# Editing a minibinder against a GCN5-related N-acetyltransferase

The binder covers a mostly helical patch on a bacterial GCN5-related N-acetyltransferase, where nonpolar side chains lie among charged and polar ones. The target sequence may represent one domain of the protein.

Target: MNIIDLSAEPEHIPTLAAWHHQEWAYLNPGGTLADRMNRMQGYLSKGLVPSTFVFKQDGQLAGSAALLASDMDTRPRLTPWLASVFVAPPFRRQGIGGELVRHVMSRAKLGGIETLYLFTPDQQAFYEKLGWQMLSREAYRGAVVTVMQARLQAR

The starting design is a 71-residue minibinder: DKEVKELKKLFKEIEKELKKYAKKGSKNAKRVLKQYKIAYEPFKELKDPEDMRAFVEFFKKMLEKIEKESQ

The predicted pose of the binder on its target:
């Protein structure tokens, strides 16, 4: 199994937080790397929501995805969220992002979650291939993002 | 400036202790040391003492767990 719960190997948190901060700092003006590390440690609660999963390839940390209770503060009624989907540059274009997303969707489905949400500035087509639908495009923290949903329960 | 120097010193001291436990055969120390070395790359580029302290305190907690498990 290439995907593990971050709580089993929390030592990845500083590296993941640094990667996420570099990738998404512009969506969190005033947010610090320290703040992101603190939030990520909170993802290690004993439940499905929140949780963070990591992909390891040949013993190397390659990517992450999280299942969170909240993400967009402007959309407080939407819950839960797929968030923090990231694949490190050397590991991109190998299907790792899709494996992480499918893993989170599967864990959420088994946990009885009916609908997941996400927002993305630029990855709409990727998520559409994984069965997600656009809900809206809207301004969020200085960027235009696409809010998407996936219905997890059959029929 | 003085805080930045102290935080860099503390971070290097954590590596030394992780190496000590890894040499004694601790599997957890070996695992954490590997990730410490990877995390060192972004750490050395940090300028804000708050961010540096977050790295130091995180690995300090990991080391403390390893020390407890070695008792």
């Amino acid at each position: 199994m290439n995907i593990i719960d971050l709580s089993a190997e929390p030592e990845h948190i500083p590296t993941l937080a640094a990667w996420h901060h570099q990738e998404w700092a512009y969506l969190n003006p005033g947010g610090t790397l320290a703040d992101r590390m603190n939030r990520m440690q909170g993802y290690l609660s004993k439940g499905l929501v929140p949780s963070t999963f990591v992909f390891k390839q040949d013993g190397q940390l390659a990517g992450s995805a999280a299942l969170l209770a909240s993400d967009m503060d402007t959309r407080p009624r939407l819950t839960p969220w797929l968030a923090s989907v990231f694949v490190a540059p050397p590991f991109r274009r190998q299907g790792i992002g899709g494996e992480l997303v499918r893993h989170v969707m599967s864990r959420a489905k088994l946990g009885g979650i009916e609908t997941l949400y996400l927002f993305t500035p630029d990855q709409q087509a990727f998520y559409e291939k994984l069965g997600w639908q656009m809900l809206s495009r809207e301004a969020y923290r200085g960027a235009v993002v696409t809010v998407m949903q996936a219905r997890l329960q059959a029929r | 400036d003085k805080e930045v120097k102290e935080l860099k010193k503390l971070f290097k001291e954590i590596e030394k202790e992780l190496k000590k436990y890894a040499k004694k055969g601790s599997k957890n120390a070996k695992r954490v040391l590997k990730q410490y070395k990877i995390a060192y790359e972004p750490f050395k580029e940090l300028k804000d003492p708050e961010d540096m302290r977050a790295f130091v305190e995180f690995f300090k907690k990991m080391l403390e767990k390893i020390e407890k498990e070695s008792q």

The binder's second and third helices lie across two stretches of the target, Glu9 to Ala18 and Leu33 to Gln41. Each variant is compared with the parent, the best design so far. All structures and outcomes here are computed, and none is measured.

## Arg31 to Phe

Binder Arg31, in the second helix, packs against target Glu9 and Glu11 and forms a salt bridge with Glu11. With Phe in its place, the variant is predicted to bind far more weakly, and the parent stays.

The model finds no reliable placement for this binder. A neutral ring cannot pair with a carboxylate, so the acidic patch probably needs the positive charge.

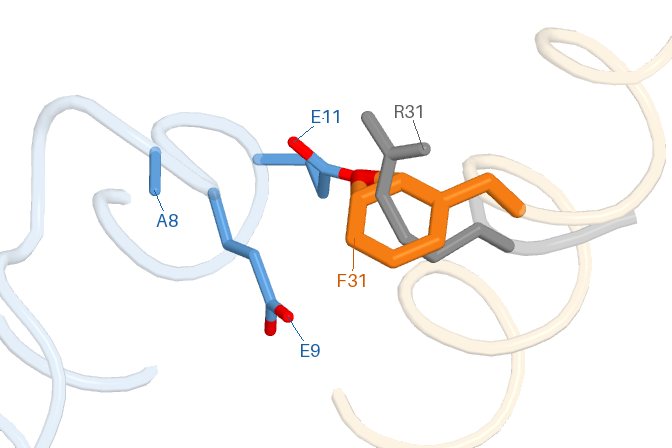
Arg31 to Phe near target Ala8, Glu9 and Glu11, with the old side chain gray, the new one orange and target residues blue. Here and below, any dashes link polar atoms that lie close in one sampled model; the text goes by what most predictions agree on, which may be fewer bonds.

## Phe58 to Tyr

In the binder's third helix, Phe58 rests against target Pro10, Glu11, Ile13, Pro14, Met37 and Gln41. Changing it to Tyr is expected to reduce affinity, so Phe remains.

Tyr hydrogen-bonds to the backbone of Pro10 but loses the packing on Glu11. The new bond may not repay the cost of fitting a hydroxyl into largely nonpolar surroundings.

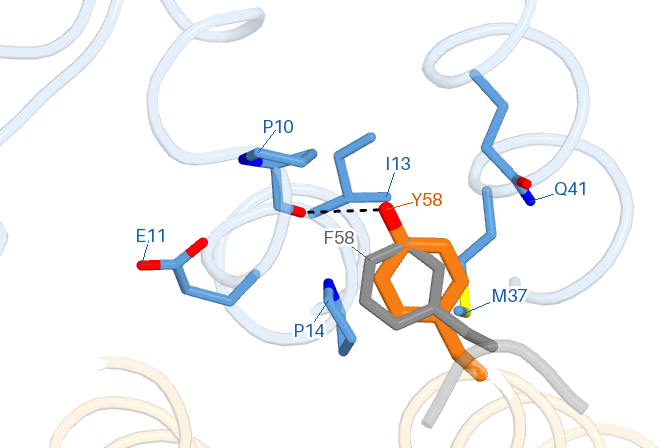
Phe58 to Tyr among target Pro10, Glu11, Ile13, Pro14, Met37 and Gln41.

## Asp48 to Leu

Binder Asp48 sits in a loop and has no consistent contact with the target. The Leu variant is predicted to bind better and becomes the parent.

Leu only grazes target Thr32, while binder Glu50 now packs against that residue and hydrogen-bonds to it. The benefit may be indirect, arising from a changed loop shape or from less negative charge in an acidic part of the binder.

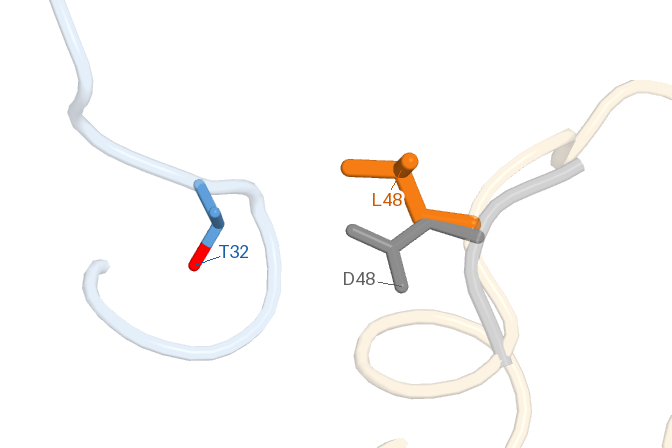
Asp48 to Leu beside target Thr32.

## Lys60 to Arg

Binder Lys60, in the third helix, makes no lasting contact with the target. Substituting Arg leaves predicted affinity about the same, and the edit is not kept.

Arg also stays clear of the target. Exchanging positive side chains away from the interface presumably alters little that matters.

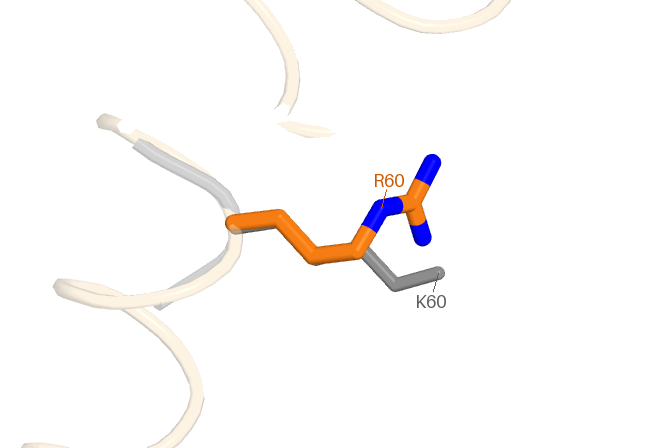
Lys60 to Arg, with no target residue close enough to be drawn.

## Gln35 to Ala

From the second helix, binder Gln35 packs against target Glu11 and His12 and hydrogen-bonds to His12. Shortening it to Ala is expected to enhance affinity, and this variant, which retains Leu48, is the new parent.

Ala touches only Glu11. Binder Val32 now reaches Glu11 too, and binder Ala39 and Phe43 meet target Pro14, although binder Phe55 loses target Leu33 and Met37. A small, helix-favoring residue may let the helix settle closer, which could be worth more than the hydrogen bond.

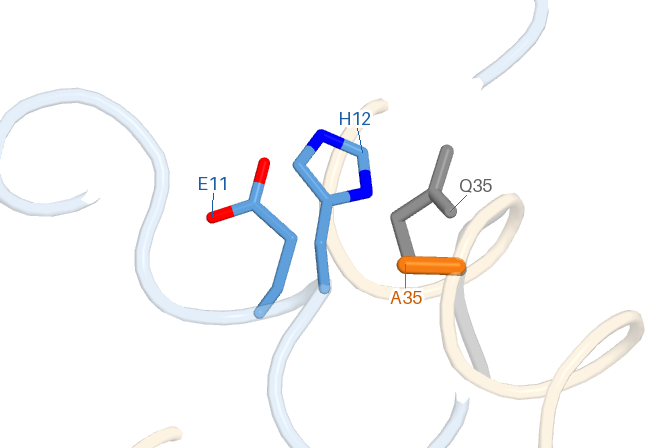
Gln35 to Ala next to target Glu11 and His12.

## Phe59 to Pro

Binder Phe59, in the third helix, packs on target Pro14. The Pro variant is predicted to bind much worse and is set aside.

The new residue has no stable target contact, and binder Ala39 and Phe43 also leave Pro14. Besides removing the ring, proline lacks the backbone NH that a helix uses for hydrogen bonding, so either change could be responsible.

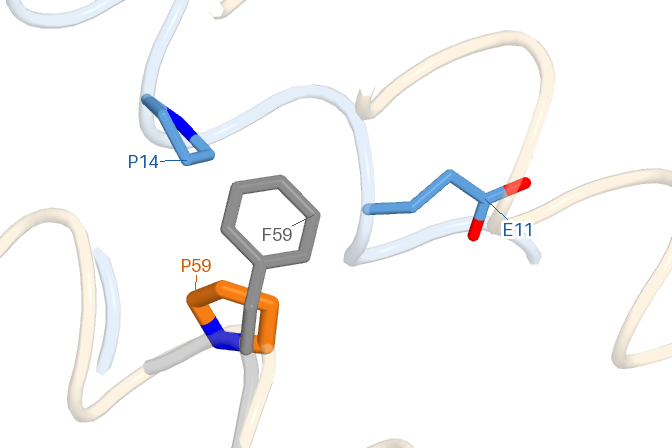
Phe59 to Pro near target Glu11 and Pro14.

## Lys34 to Arg

Binder Lys34, in the second helix, hydrogen-bonds to the backbone of target Gly59. With Arg here, predicted binding is essentially unchanged, and the parent keeps Lys.

Arg forms no persistent target contact. The bond to Gly59 therefore seems to contribute little, as is common for flexible side chains at the rim of an interface.

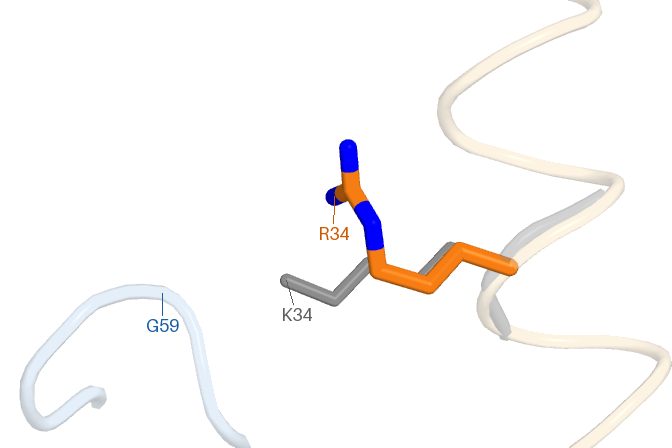
Lys34 to Arg near target Gly59.

## Ala35 to Val

The parent's Ala35 touches target Glu11. Enlarging it to Val is expected to reduce affinity, so Ala stays.

Val reaches both Glu11 and His12, but binder Ile38 loses target Thr15, and the contacts of Ala39 with Pro14 and Lys34 with Gly59 disappear. The branched side chain probably nudges the helix away, and it is also less suited to a helix than Ala.

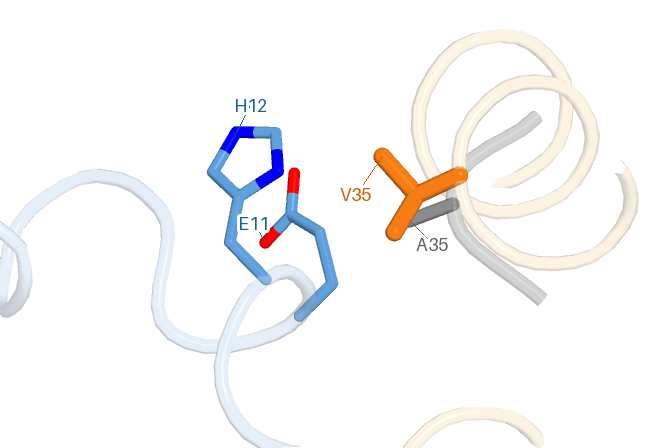
Ala35 to Val beside target Glu11 and His12.

## Phe43 to Val

In the parent, Phe43 of the second helix spans target Pro14, Leu33 and Met37. A large loss of affinity is predicted for Val, which is not carried forward.

Val holds none of these contacts. Binder Phe55 returns to Leu33 and Met37, but Ile38, Ala39 and Glu50 each lose packing. Val is apparently too short to bridge the two stretches of the target.

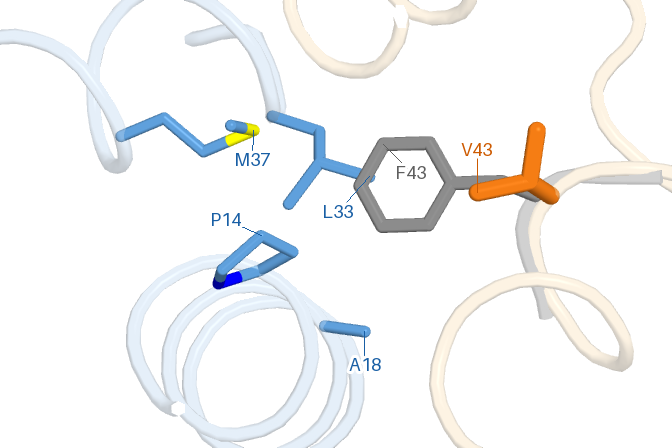
Phe43 to Val with target Pro14, Ala18, Leu33 and Met37.

## Phe59 to Arg

This edit replaces the binder's Phe59, which lies on target Pro14, with Arg. The variant is predicted to bind far more weakly, leaving the parent in place.

Arg finds no steady partner, and binder Ala39 and Phe43 again lose Pro14. Since Arg fits well in helices, the likelier problem is a charged group taking the place of a nonpolar ring.

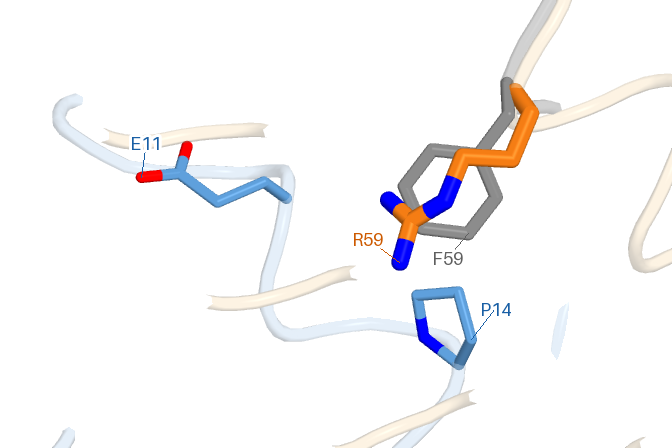
Phe59 to Arg near target Glu11 and Pro14.

## Glu50 to Asp

Binder Glu50, in the third helix, packs against target Thr32 and Ala34 and lies near the like charge of target Asp35. The shorter Asp makes no appreciable difference to predicted affinity, and Glu is retained.

Asp merely brushes Ala34. Either the lost packing matters little, or it is offset by withdrawing the charge from Asp35.

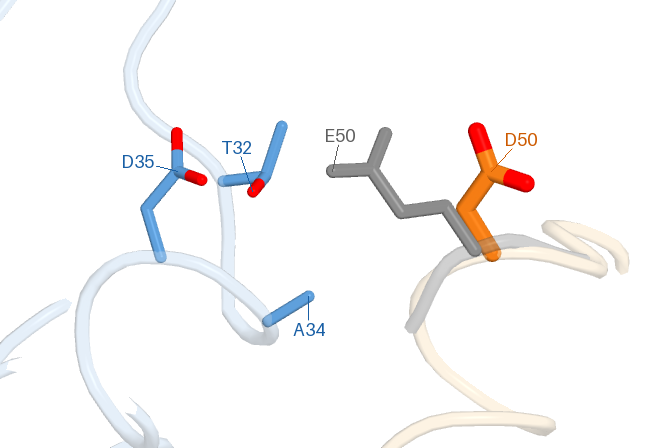
Glu50 to Asp with target Thr32, Ala34 and Asp35.

## Phe59 to Ile

Here binder Phe59, with its contact to target Pro14, gives way to Ile. This is expected to reduce affinity sharply, and the parent stands.

Ile makes no regular target contact, while binder Val32 loses target Glu11 and binder Ala54 loses target Met37. Ile is nonpolar, so hydrophobicity alone seems insufficient. Together with Pro and Arg, it suggests a need for the reach and flat face of the ring.

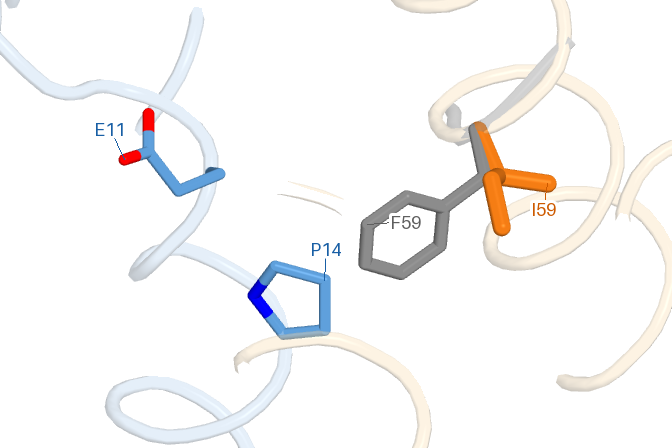
Phe59 to Ile near target Glu11 and Pro14.

## Phe43 to Ile

Ile is next tried in place of binder Phe43, which covers target Pro14, Leu33 and Met37. The variant is predicted to bind worse and is dropped.

Ile does not maintain contact with the target, and binder Glu50 loses its packing on Thr32. The predicted penalty is smaller than for Val, perhaps because the extra carbon fills more of the vacated space.

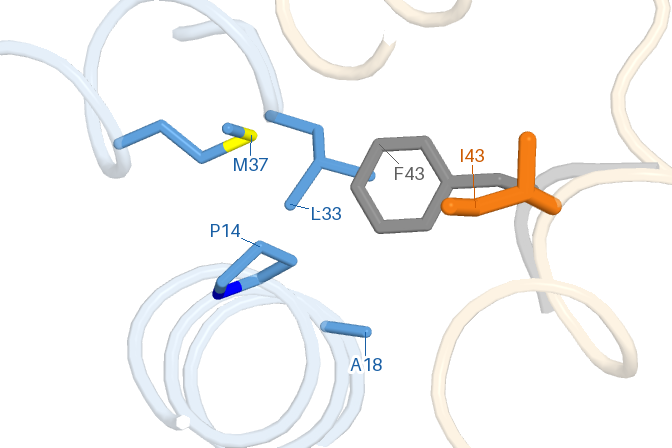
Phe43 to Ile with target Pro14, Ala18, Leu33 and Met37.

## Phe43 to Leu

The same binder ring, lying against target Pro14, Leu33 and Met37, is changed to Leu. Weaker binding is predicted, so Phe43 stays.

The contacts change as they do with Ile. Leu suits helices and branches farther from the backbone, which suggests that the shortfall shared by Val, Ile and Leu is one of size and shape.

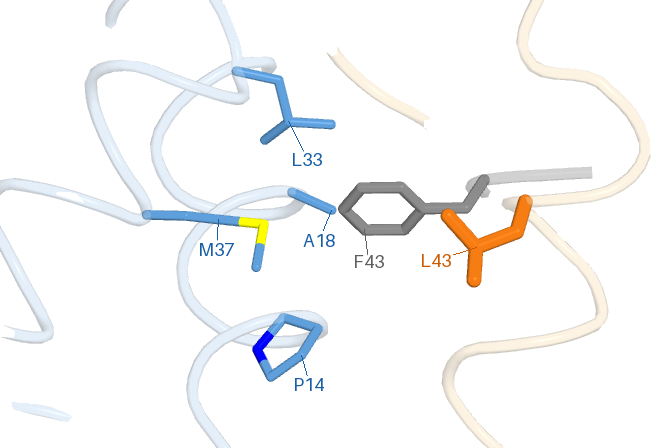
Phe43 to Leu with target Pro14, Ala18, Leu33 and Met37.

## Glu50 to Asn

Changing binder Glu50 to Asn removes a charge that sits near target Asp35 and shortens a side chain that packs on Thr32 and Ala34. The variant is predicted to bind about as well as the parent and is not adopted.

Like Asp, Asn only skims Ala34. Neither charge nor packing appears decisive here, so the Glu50 contact with Thr32 is unlikely to explain the earlier benefit of Leu48 by itself.

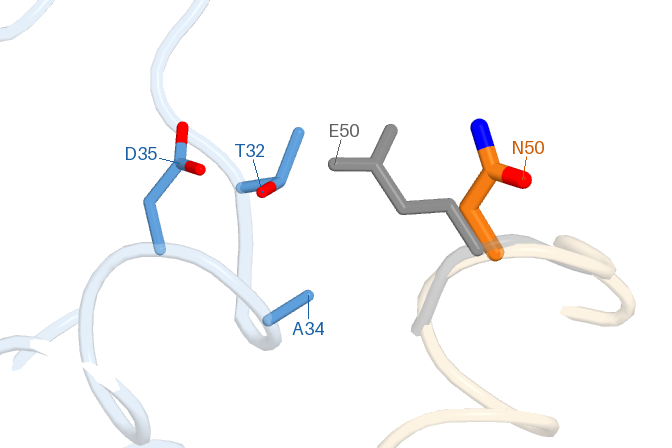
Glu50 to Asn with target Thr32, Ala34 and Asp35.

## Asp51 to Asn

Binder Asp51, in the third helix, packs on target Leu33 and hydrogen-bonds to the backbone of Leu33 and Ala34. The edit to Asn is expected to reduce affinity, and Asp is kept.

Asn preserves the packing and the bond to Ala34 but loses the bond to Leu33. Backbone NH groups at the start of a helix pair well with a carboxylate, whose oxygens both accept hydrogen bonds. The neutral amide probably caps this target helix less well.

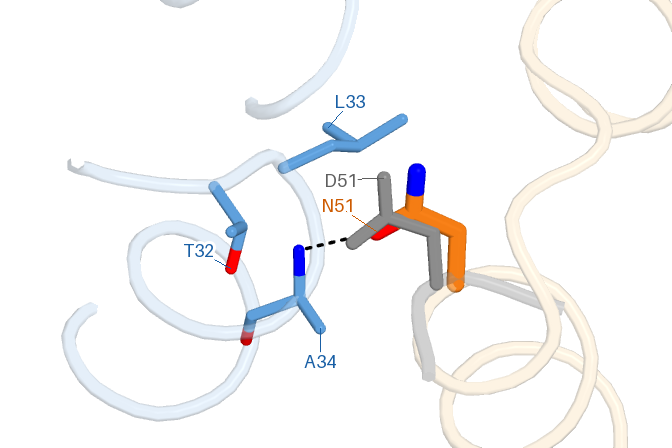
Asp51 to Asn beside target Thr32, Leu33 and Ala34.

## Ala35 to Tyr

Binder Ala35, which touches only target Glu11, is replaced by Tyr. The variant is predicted to bind much more weakly, and the parent is unchanged.

Tyr packs on Glu11 and His12 and hydrogen-bonds to the backbone of target Gly59. Meanwhile, binder Ile38 loses Thr15, and Ala39 and Phe43 lose Pro14. The ring seems to make its own contacts by wedging the rest of the helix away.

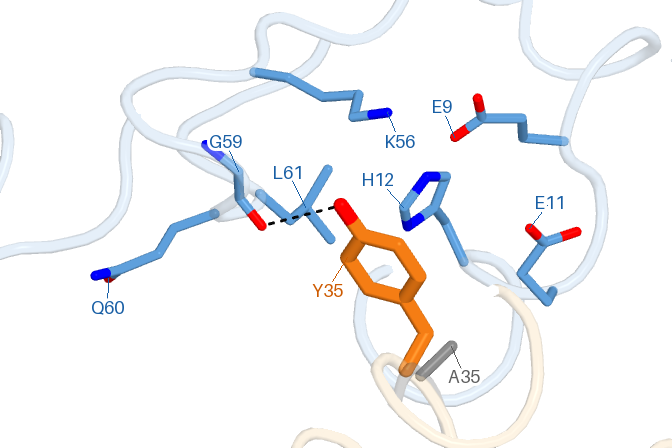
Ala35 to Tyr among target Glu9, Glu11, His12, Lys56, Gly59, Gln60 and Leu61.

## Pro42 to His

Binder Pro42, in the second helix, packs against target Ala18. With His, the variant is predicted to bind more tightly and becomes the parent.

His keeps Ala18 and adds target Thr15. Binder Phe55 regains Leu33 and Met37, and Phe58 regains Pro10, while Ala39 and Phe43 lose Pro14 and Lys34 loses Gly59. Similar shifts occur in variants predicted to bind worse, so the gain more plausibly comes from the wider reach of His or from removing a proline from the helix.

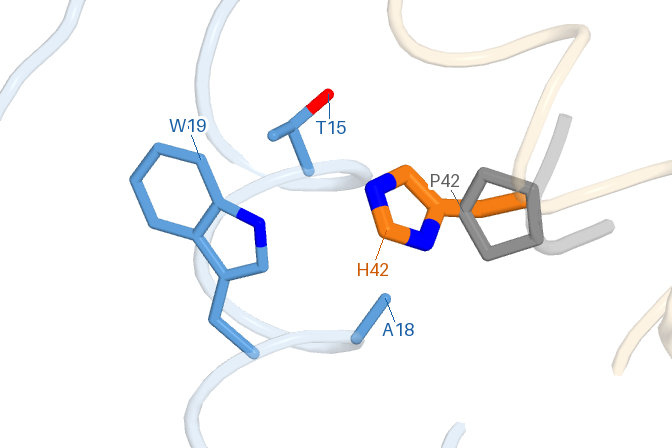
Pro42 to His beside target Thr15, Ala18 and Trp19.

## The resulting design

The best design combines Gln35 to Ala, Pro42 to His and Asp48 to Leu. It has a confidently modelled interface and is predicted to bind far better than the start.

Final sequence: DKEVKELKKLFKEIEKELKKYAKKGSKNAKRVLKAYKIAYEHFKELKLPEDMRAFVEFFKKMLEKIEKESQ

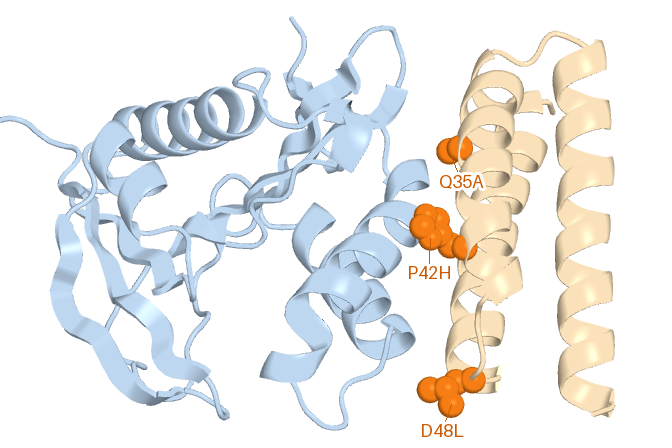
The final complex, with the target pale blue, the binder pale orange and the side chains that differ from the start as orange spheres.

## What this target wants from a binder

The predictions favor aromatic rings over the nonpolar surface around target Pro14, Leu33 and Met37. Binder Phe58 and Phe59 pack there alongside Phe55, which was not varied. Phe43 is also preferred to smaller aliphatic residues, although it has no steady target contact in the final model. Avoid replacing Phe43 or Phe59 with the smaller or charged residues tried at each, and avoid adding a hydroxyl at position 58.

Around this core, the predictions favor binder Arg31 against target Glu11 and the carboxylate of binder Asp51 against the backbone of target Leu33 and Ala34. Position 35 does best with Ala, since every larger residue tried reaches target His12 yet is predicted to bind worse. His is favored over Pro at binder position 42, and Leu over Asp at 48, while positions 34, 50 and 60 tolerate the conservative edits tried. An added hydrogen bond is no reason to keep an edit if it disturbs the surrounding packing.